# Reading a minibinder interface on an ASCH domain

A phenylalanine in a loop of the target, flanked closely by an aspartate and a lysine, set an aromatic ring between opposite charges. The target was an ASCH domain-containing protein from the Terrabacteria group, possibly one domain of a longer chain, and the binder was a helical miniprotein of 74 residues. All structures and binding outcomes here were predicted by computer, and none was measured.

Target sequence: MYGLFMIEPYGSLILDGFKSYDARSYSTNIRGKIAIIDSKTHLIKGYVTLTDVKEISFKEYVVWHNDAYKDFEIVNNQPSKKYYAWILEKPIKENKKIKVQRLSRNPWINLEGLNGNFEKK

Starting binder: EEEEEEEEIEAALEQFERIIRILLKIQALLPDLAELVLREIEINIRYLSSKYGMSPEELRRKVARIRREVRAAQ

Predicted complex (target, then binder):
Amino acid sequence: MYGLFMIEPYGSLILDGFKSYDARSYSTNIRGKIAIIDSKTHLIKGYVTLTDVKEISFKEYVVWHNDAYKDFEIVNNQPSKKYYAWILEKPIKENKKIKVQRLSRNPWINLEGLNGNFEKK
Amino acid sequence: EEEEEEEEIEAALEQFERIIRILLKIQALLPDLAELVLREIEINIRYLSSKYGMSPEELRRKVARIRREVRAAQ
Repeated sequence: MYGLFMIEPYGSLILDGFKSYDARSYSTNIRGKIAIIDSKTHLIKGYVTLTDVKEISFKEYVVWHNDAYKDFEIVNNQPSKKYYAWILEKPIKENKKIKVQRLSRNPWINLEGLNGNFEKK
Repeated sequence: EEEEEEEEIEAALEQFERIIRILLKIQALLPDLAELVLREIEINIRYLSSKYGMSPEELRRKVARIRREVRAAQ
């Protein structure tokens, strides 16, 4: 199972059912059940099913992406760049305190390698 | 327990105000995004109202204040 690092409030919005997508500047071929990990605390917040990746407009990306203001000058100067909505369904909250170690800026982490198998102990 | 919940509420309100300010600055720079911005603001209002029982009317008053601040900084 892969984990995806996500900043607040978007992880909570998705896991509480207020959004079913996450706006990203890149695509992925990863599909199926993934963990949502808080980028600040590194705690697993819950799980979703990544079902699709759809191309979205610059305008949609700029409004939907949490850090869009920090990157606004860069994004606004790249109007032909492709942007994506990752479709996330079937949210399940994690109640256990499961902390992961982030060793890179990669938004993905392979949880199968953490302490052997990923377990909810 | 009440202290921990109050800290969570305060942090959520700070994040709400930060996100609303970003959205309203985007709208000011790109006025044709107004509909998308308003929908995103409503999602955030509904989230805080649902999770913490905050008044939607009070949250909308905060949005209106932040909008005035953003306009004044132009």

Every mutation was made in the binder. Each mutant was compared with the parent sequence, meaning the best design up to that point.

## The faces of the two helices

Following p.Leu36Asn, p.Glu40Val and p.Ile43Thr, predicted binding was greatly reduced. In helix 2, Leu36 had rested against target Lys59, Glu60 and Val63, Glu40 had paired with target Lys19 and touched Val63, and Ile43 had also met Lys19. The mutant could not be placed reliably, perhaps because it shed both hydrophobic surface and a salt bridge.

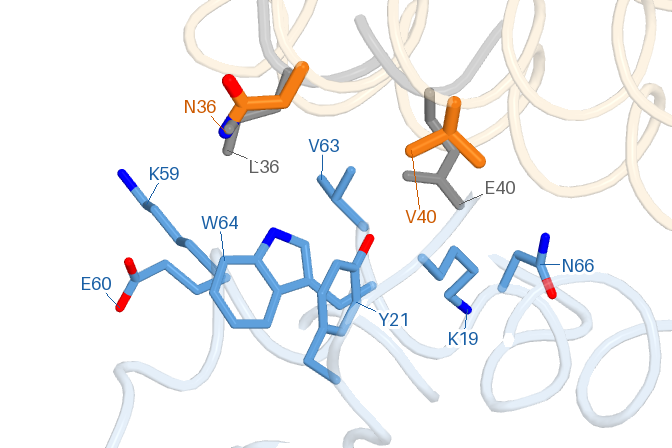
Binder p.Glu40Val and p.Leu36Asn with target Lys19, Lys59, Glu60 and Val63, showing old side chains in gray, new ones in orange and target residues in blue. Here and below, any dashes link polar atoms that lie close in one sampled model; the text counts only contacts that most of the models share.

For the mutant with p.Lys25Phe and p.Ile43Pro, the computed affinity declined steeply. Lys25 in helix 1 had lain against target Tyr69, and Ile43 against target Lys19, but no dependable binding arrangement remained. Proline lacks a backbone NH and may have broken helix 2, although it was not tested alone.

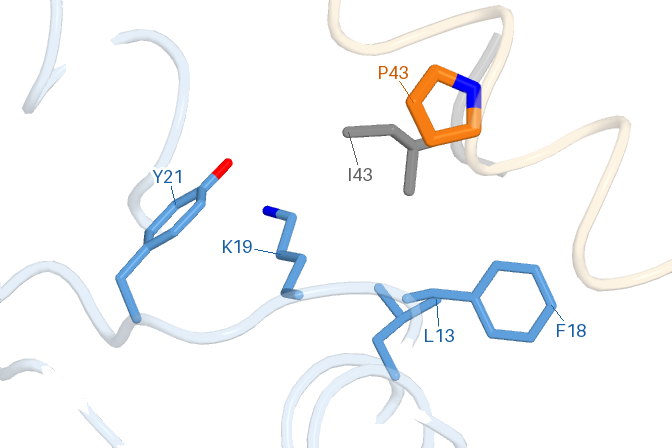
Binder p.Ile43Pro, laid onto the parent's pose, near target Leu13, Phe18 and Lys19.

The mutant carrying p.Ile19Asp, p.Leu23Ile and p.Lys25Tyr was predicted to bind far more loosely. In the parent's helix 1, Ile19 contacted target Pro9 and Asn66, Leu23 met target Val63, and Lys25 met target Tyr69. The mutant's position was uncertain, and the cost of burying a charge beside Pro9 was one plausible cause.

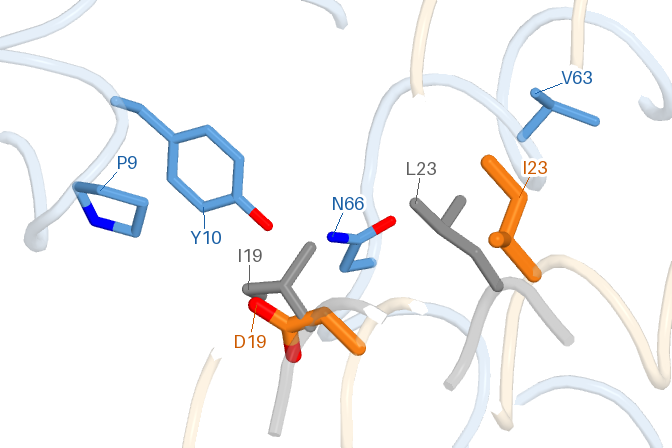
Binder p.Ile19Asp and p.Leu23Ile with target Pro9, Tyr10, Val63 and Asn66.

## Around the binder's loop and helix 1

The effect of p.Leu33Ala on modelled binding was strongly favorable. Early in helix 2, leucine had touched target Lys59 and Val63, whereas alanine reached only Lys59. The leucine may have crowded the target helix, so that a smaller side chain allowed a better fit. This mutant became the parent sequence.

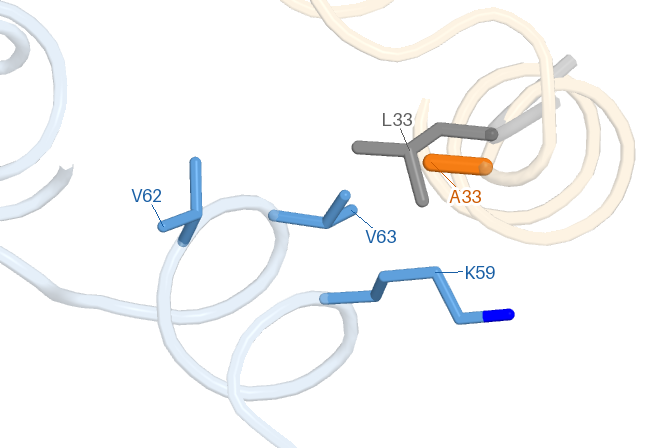
Binder p.Leu33Ala beside target Lys59, Val62 and Val63.

Following p.Gln15Asn and p.Leu30Ile, predicted binding was essentially unaltered. Gln15 had hydrogen-bonded to the backbone of target Glu8, while the shorter asparagine only grazed Glu8 and Pro9. Binder Arg18 picked up a bond to that backbone, possibly compensating. In the loop, Ile30 kept target Phe58 and exchanged Phe72 for Lys59. The parent was retained.

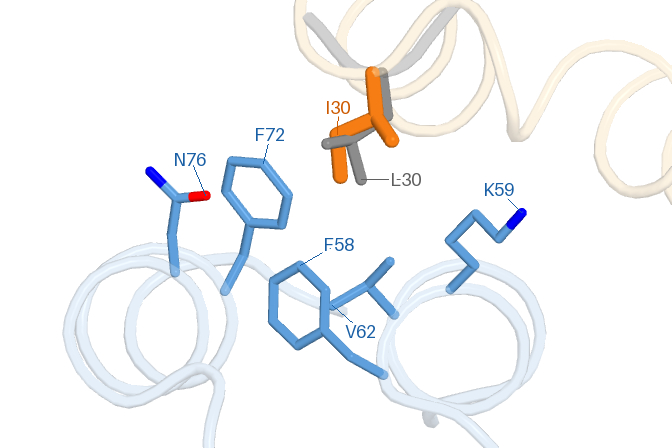
Binder p.Leu30Ile among target Phe58, Lys59, Val62 and Phe72.

For the mutant with p.Glu7Arg and p.Ile9Met, the computed affinity held steady. Neither helix 1 position made lasting contact with the target before or after, which probably explained their tolerance. Binder Lys25 regained contact with target Tyr69, but the parent stayed.

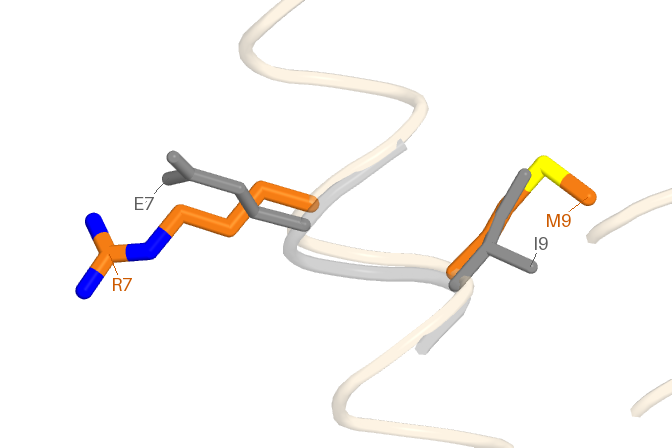
Binder p.Glu7Arg and p.Ile9Met, with no target residue close enough to be drawn.

## Opposite target Lys19 and Phe58

The p.Glu40Asp mutant was predicted to bind much more loosely and was discarded. Aspartate kept both the salt bridge to target Lys19 and the contact with Val63, while binder Ser50 lost target Phe18. Those contacts hardly explained so large a drop. With one methylene fewer, aspartate may have pulled helix 2 out of position to reach its partner.

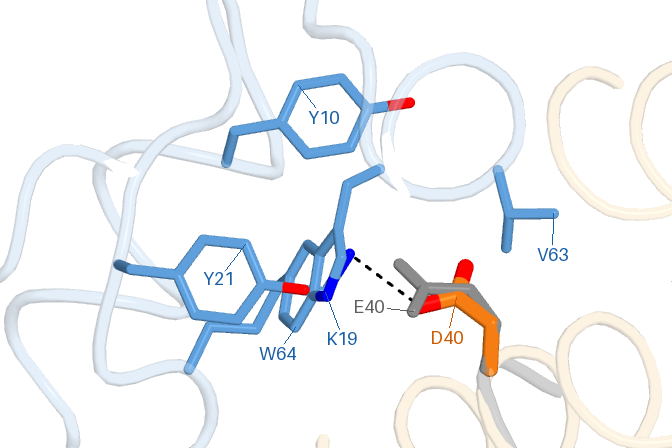
Binder p.Glu40Asp with target Lys19, Tyr21, Val63 and Trp64.

The effect of p.Leu30Met on modelled binding was neutral. The flexible methionine preserved leucine's contacts with target Phe58 and Phe72 and added Lys59, and binder Leu23 settled against target Val63. These additions brought no clear benefit, so the parent was unchanged.

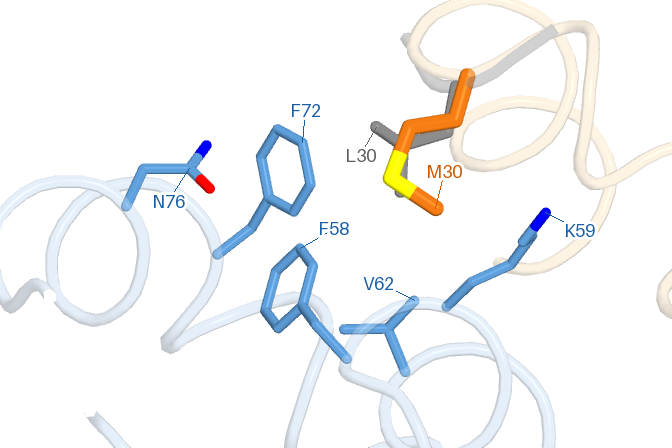
Binder p.Leu30Met near target Phe58, Lys59 and Phe72.

## From target Pro9 to Phe18

Following p.Gln15Arg and p.Tyr47Trp, predicted binding was enhanced. Tyr47 in helix 2 had lain across target Ser12, Leu13, Asp16 and Phe18. Tryptophan covered the same patch, extended to Pro9 and hydrogen-bonded to Asp16, as its broad ring and indole NH allow. Binder Lys51 also paired with Asp16. Arg15 touched target Glu8 but gave up glutamine's backbone bond and Pro9 contact. Tryptophan seemed the likelier contributor, though neither mutation was isolated, and both entered the parent sequence.

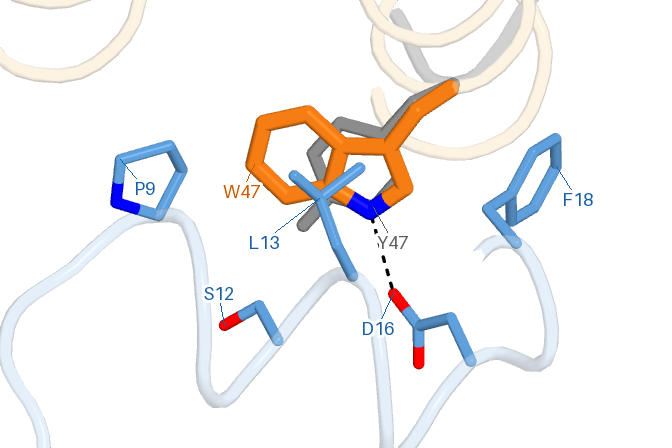
Binder p.Tyr47Trp with target Pro9, Ser12, Leu13, Asp16 and Phe18.

## Along the target helices from Phe58 to Phe72

For the p.Leu29Ala mutant, the computed affinity stayed about level. Leu29, late in helix 1, had leaned on target Phe72, and alanine made no persistent contact. That interaction was apparently dispensable, and the parent stood.

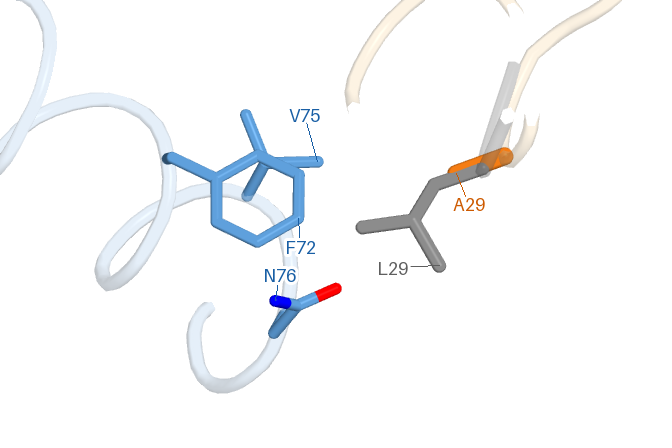
Binder p.Leu29Ala near target Phe72, Val75 and Asn76.

The mutant with p.Arg15Tyr and p.Leu30Ala was predicted to bind far more weakly. Tyr15 met target Pro9 in place of Glu8, and Ala30 lost leucine's light contacts around target Phe58, Lys59 and Val62. Binder Ile26 also left target Val63. Either removing a positive charge near Glu8 or shrinking the loop residue could have been responsible.

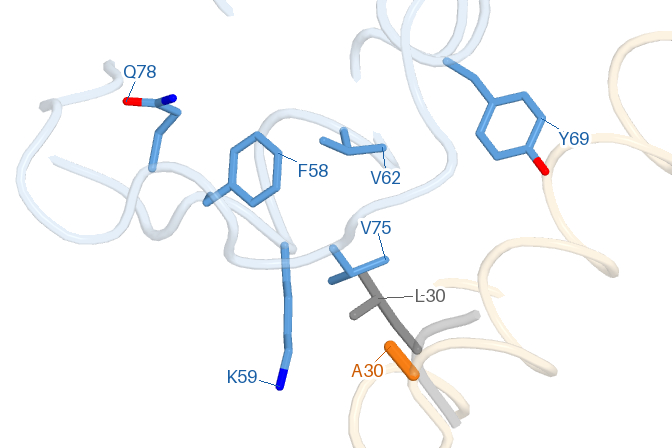
Binder p.Leu30Ala opposite target Phe58, Lys59 and Val62.

The effect of p.Arg15Met, p.Leu23His and p.Leu30Phe on modelled binding was severely detrimental. Met15 touched target Glu8 and Pro9, Phe30 lay against target Phe58 and Val62, and binder Glu40 gained hydrogen bonds to target Tyr21 and Trp64. His23 replaced leucine's hydrophobic contact with target Val63 by a bond to its backbone. The new contacts did not explain the loss, though a polar ring may have suited the Val63 surface poorly.

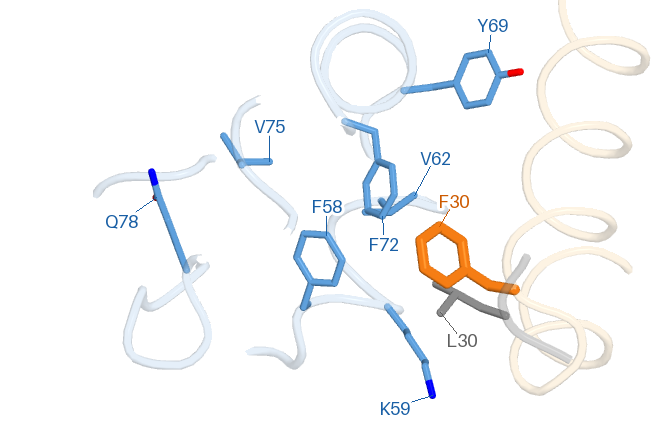
Binder p.Leu30Phe among target Phe58, Val62, Tyr69 and Phe72.

Following p.Leu23Val, p.Lys25Val and p.Val37Leu, predicted binding was sharply reduced. Leu23 had contacted target Val63, Val37 in helix 2 had brushed it, and Lys25 had no stable partner. The mutant found no convincing placement. Reshaping the surface facing Val63 may have spoiled the fit, and valine is also a relatively poor helix former.

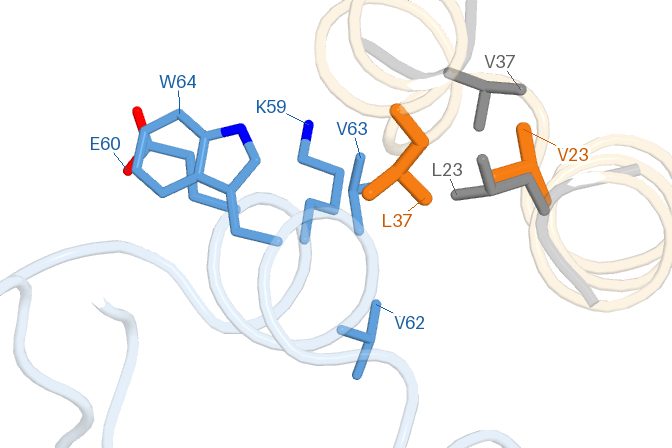
Binder p.Val37Leu and p.Leu23Val, laid onto the parent's pose, near target Val62, Val63 and Trp64.

## Helix 2 and the connecting loop

For the mutant with p.Leu30Met, p.Asn44His and p.Ser50Tyr, the computed affinity improved. Met30 made firmer contact with target Phe58 and Lys59. Asn44 had only skimmed target Pro9 and Leu13, whereas histidine hydrogen-bonded to target Asn66. Tyr50 spread over target Asp16 and Phe18, where serine had touched only Phe18. Methionine alone had been neutral in an earlier parent, which hinted at the helix 2 mutations without establishing their role. All three were carried forward.

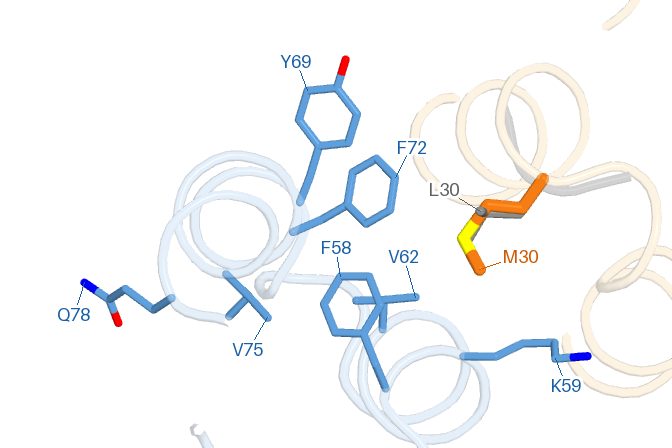
Binder p.Leu30Met with target Phe58, Lys59, Val62 and Phe72.

The p.Arg46Met mutant was predicted to bind on a par with the parent, which was kept. Arginine had lain along target Phe18, and methionine scarcely reached it. Binder Ile43, Trp47 and Tyr50 perhaps covered that ring well enough already.

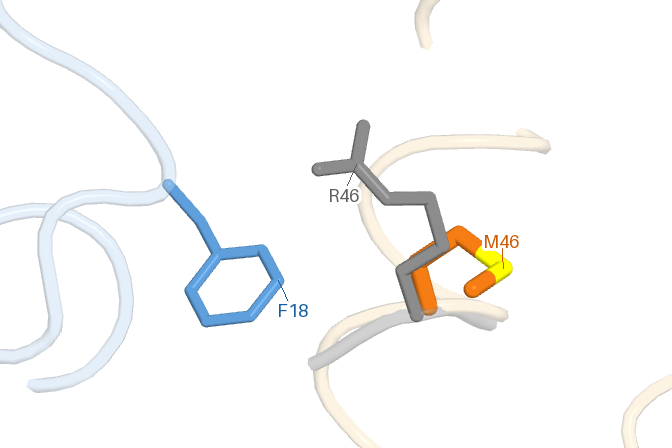
Binder p.Arg46Met beside target Phe18.

The effect of p.Ile22Gly, p.Leu29Ala and p.Tyr50Trp on modelled binding was neutral, and none was adopted. Gly22 lost most of isoleucine's contact with target Tyr69, Ala29 still touched target Phe72, and Trp50 met target Asp16 and Phe18 as tyrosine had. Either aromatic seemed acceptable at position 50, although opposing effects could have cancelled.

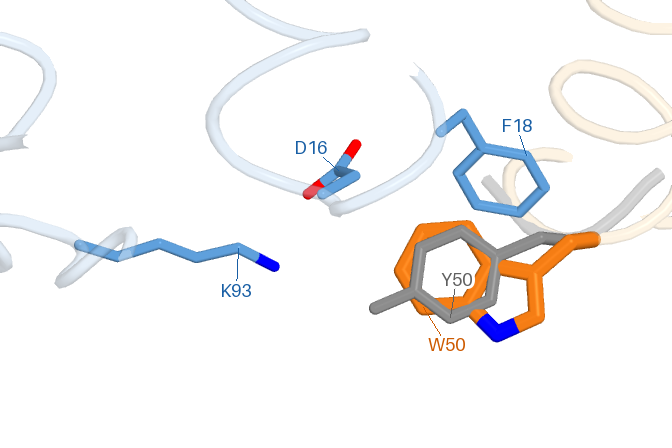
Binder p.Tyr50Trp with target Asp16, Phe18 and Lys93.

Following p.Ile43Val, p.Tyr50Leu and p.Lys51Glu, predicted binding was reduced. Val43 kept target Lys19 but lost Phe18, and Leu50 kept target Phe18 but lost Asp16. Glu51 placed a negative charge near target Asp16, where lysine had formed a salt bridge. Repulsion and thinner packing may both have contributed, and the parent was retained.

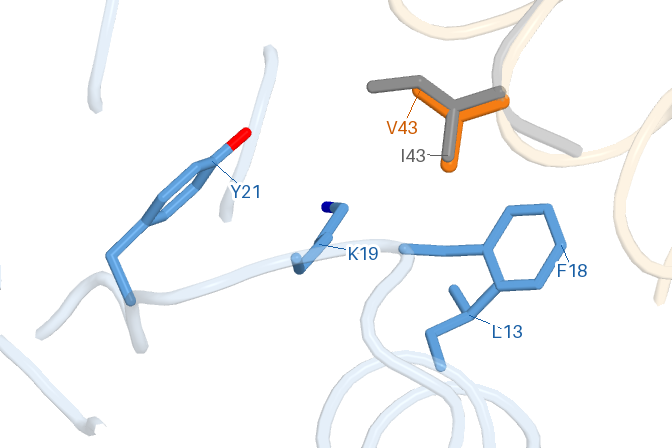
Binder p.Ile43Val near target Leu13, Phe18 and Lys19.

For the mutant with p.Leu29Tyr and p.Asp32Asn, the computed affinity held steady. Tyr29 met target Phe72 as leucine had. In helix 2, Asp32's salt bridge to target Lys59 gave way to a hydrogen bond from the Asn32 backbone, suggesting that this charge was not essential. Neither mutation was kept.

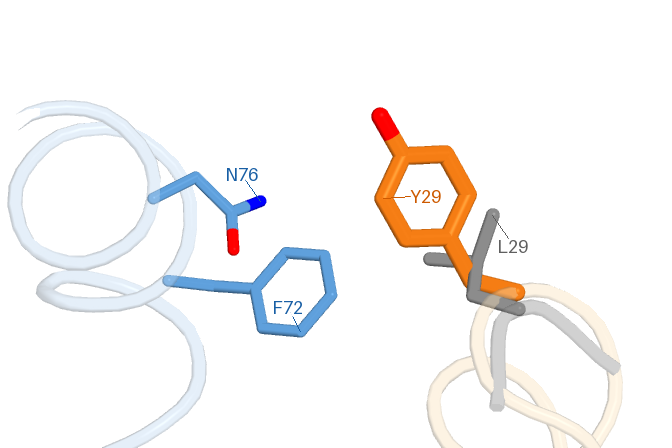
Binder p.Leu29Tyr beside target Phe72 and Asn76.

## What the target asked of a binder

The best design combined p.Gln15Arg, p.Leu30Met, p.Leu33Ala, p.Asn44His, p.Tyr47Trp and p.Ser50Tyr. It was predicted to bind far better than the starting binder, with a confidently modelled interface.

Final binder: EEEEEEEEIEAALERFERIIRILLKIQALMPDAAELVLREIEIHIRWLSYKYGMSPEELRRKVARIRREVRAAQ

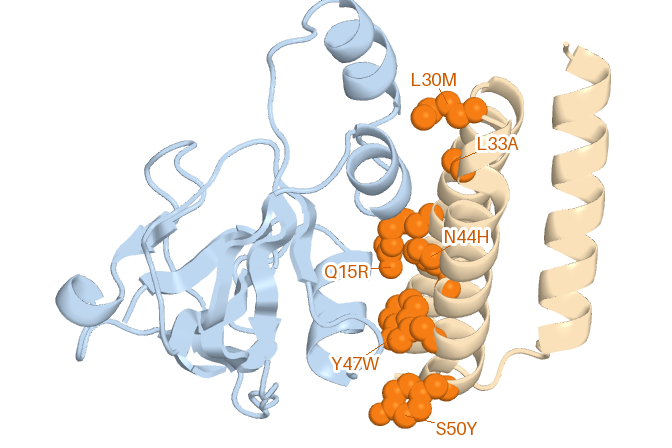
The whole final complex, with the target in pale blue, the binder in pale orange and the side chains that differ from the start as orange spheres.

The predictions favored large aromatics at binder positions 47 and 50, over target Asp16 and Phe18, and a hydrogen-bonding histidine at 44, facing target Asn66, although these arrived in combinations. They also favored complementary charges, with Glu40 opposite target Lys19, Lys51 opposite Asp16 and Arg15 near Glu8. Hydrophobic Ile19, Leu23, Ile26, Leu36 and Ile43 lined the rest of the interface, while Leu, Ile or Met served at 30. Positions 7, 9, 29 and 46 appeared tolerant.

The clearest preferences, each shown by a single mutation, concerned size: alanine over leucine at 33 and glutamate over aspartate at 40. On the weaker evidence of combined mutations, the predictions argued against proline within helix 2, acidic residues beside target Pro9 or Asp16, and polar or reshaped side chains at the hydrophobic positions facing target Val63.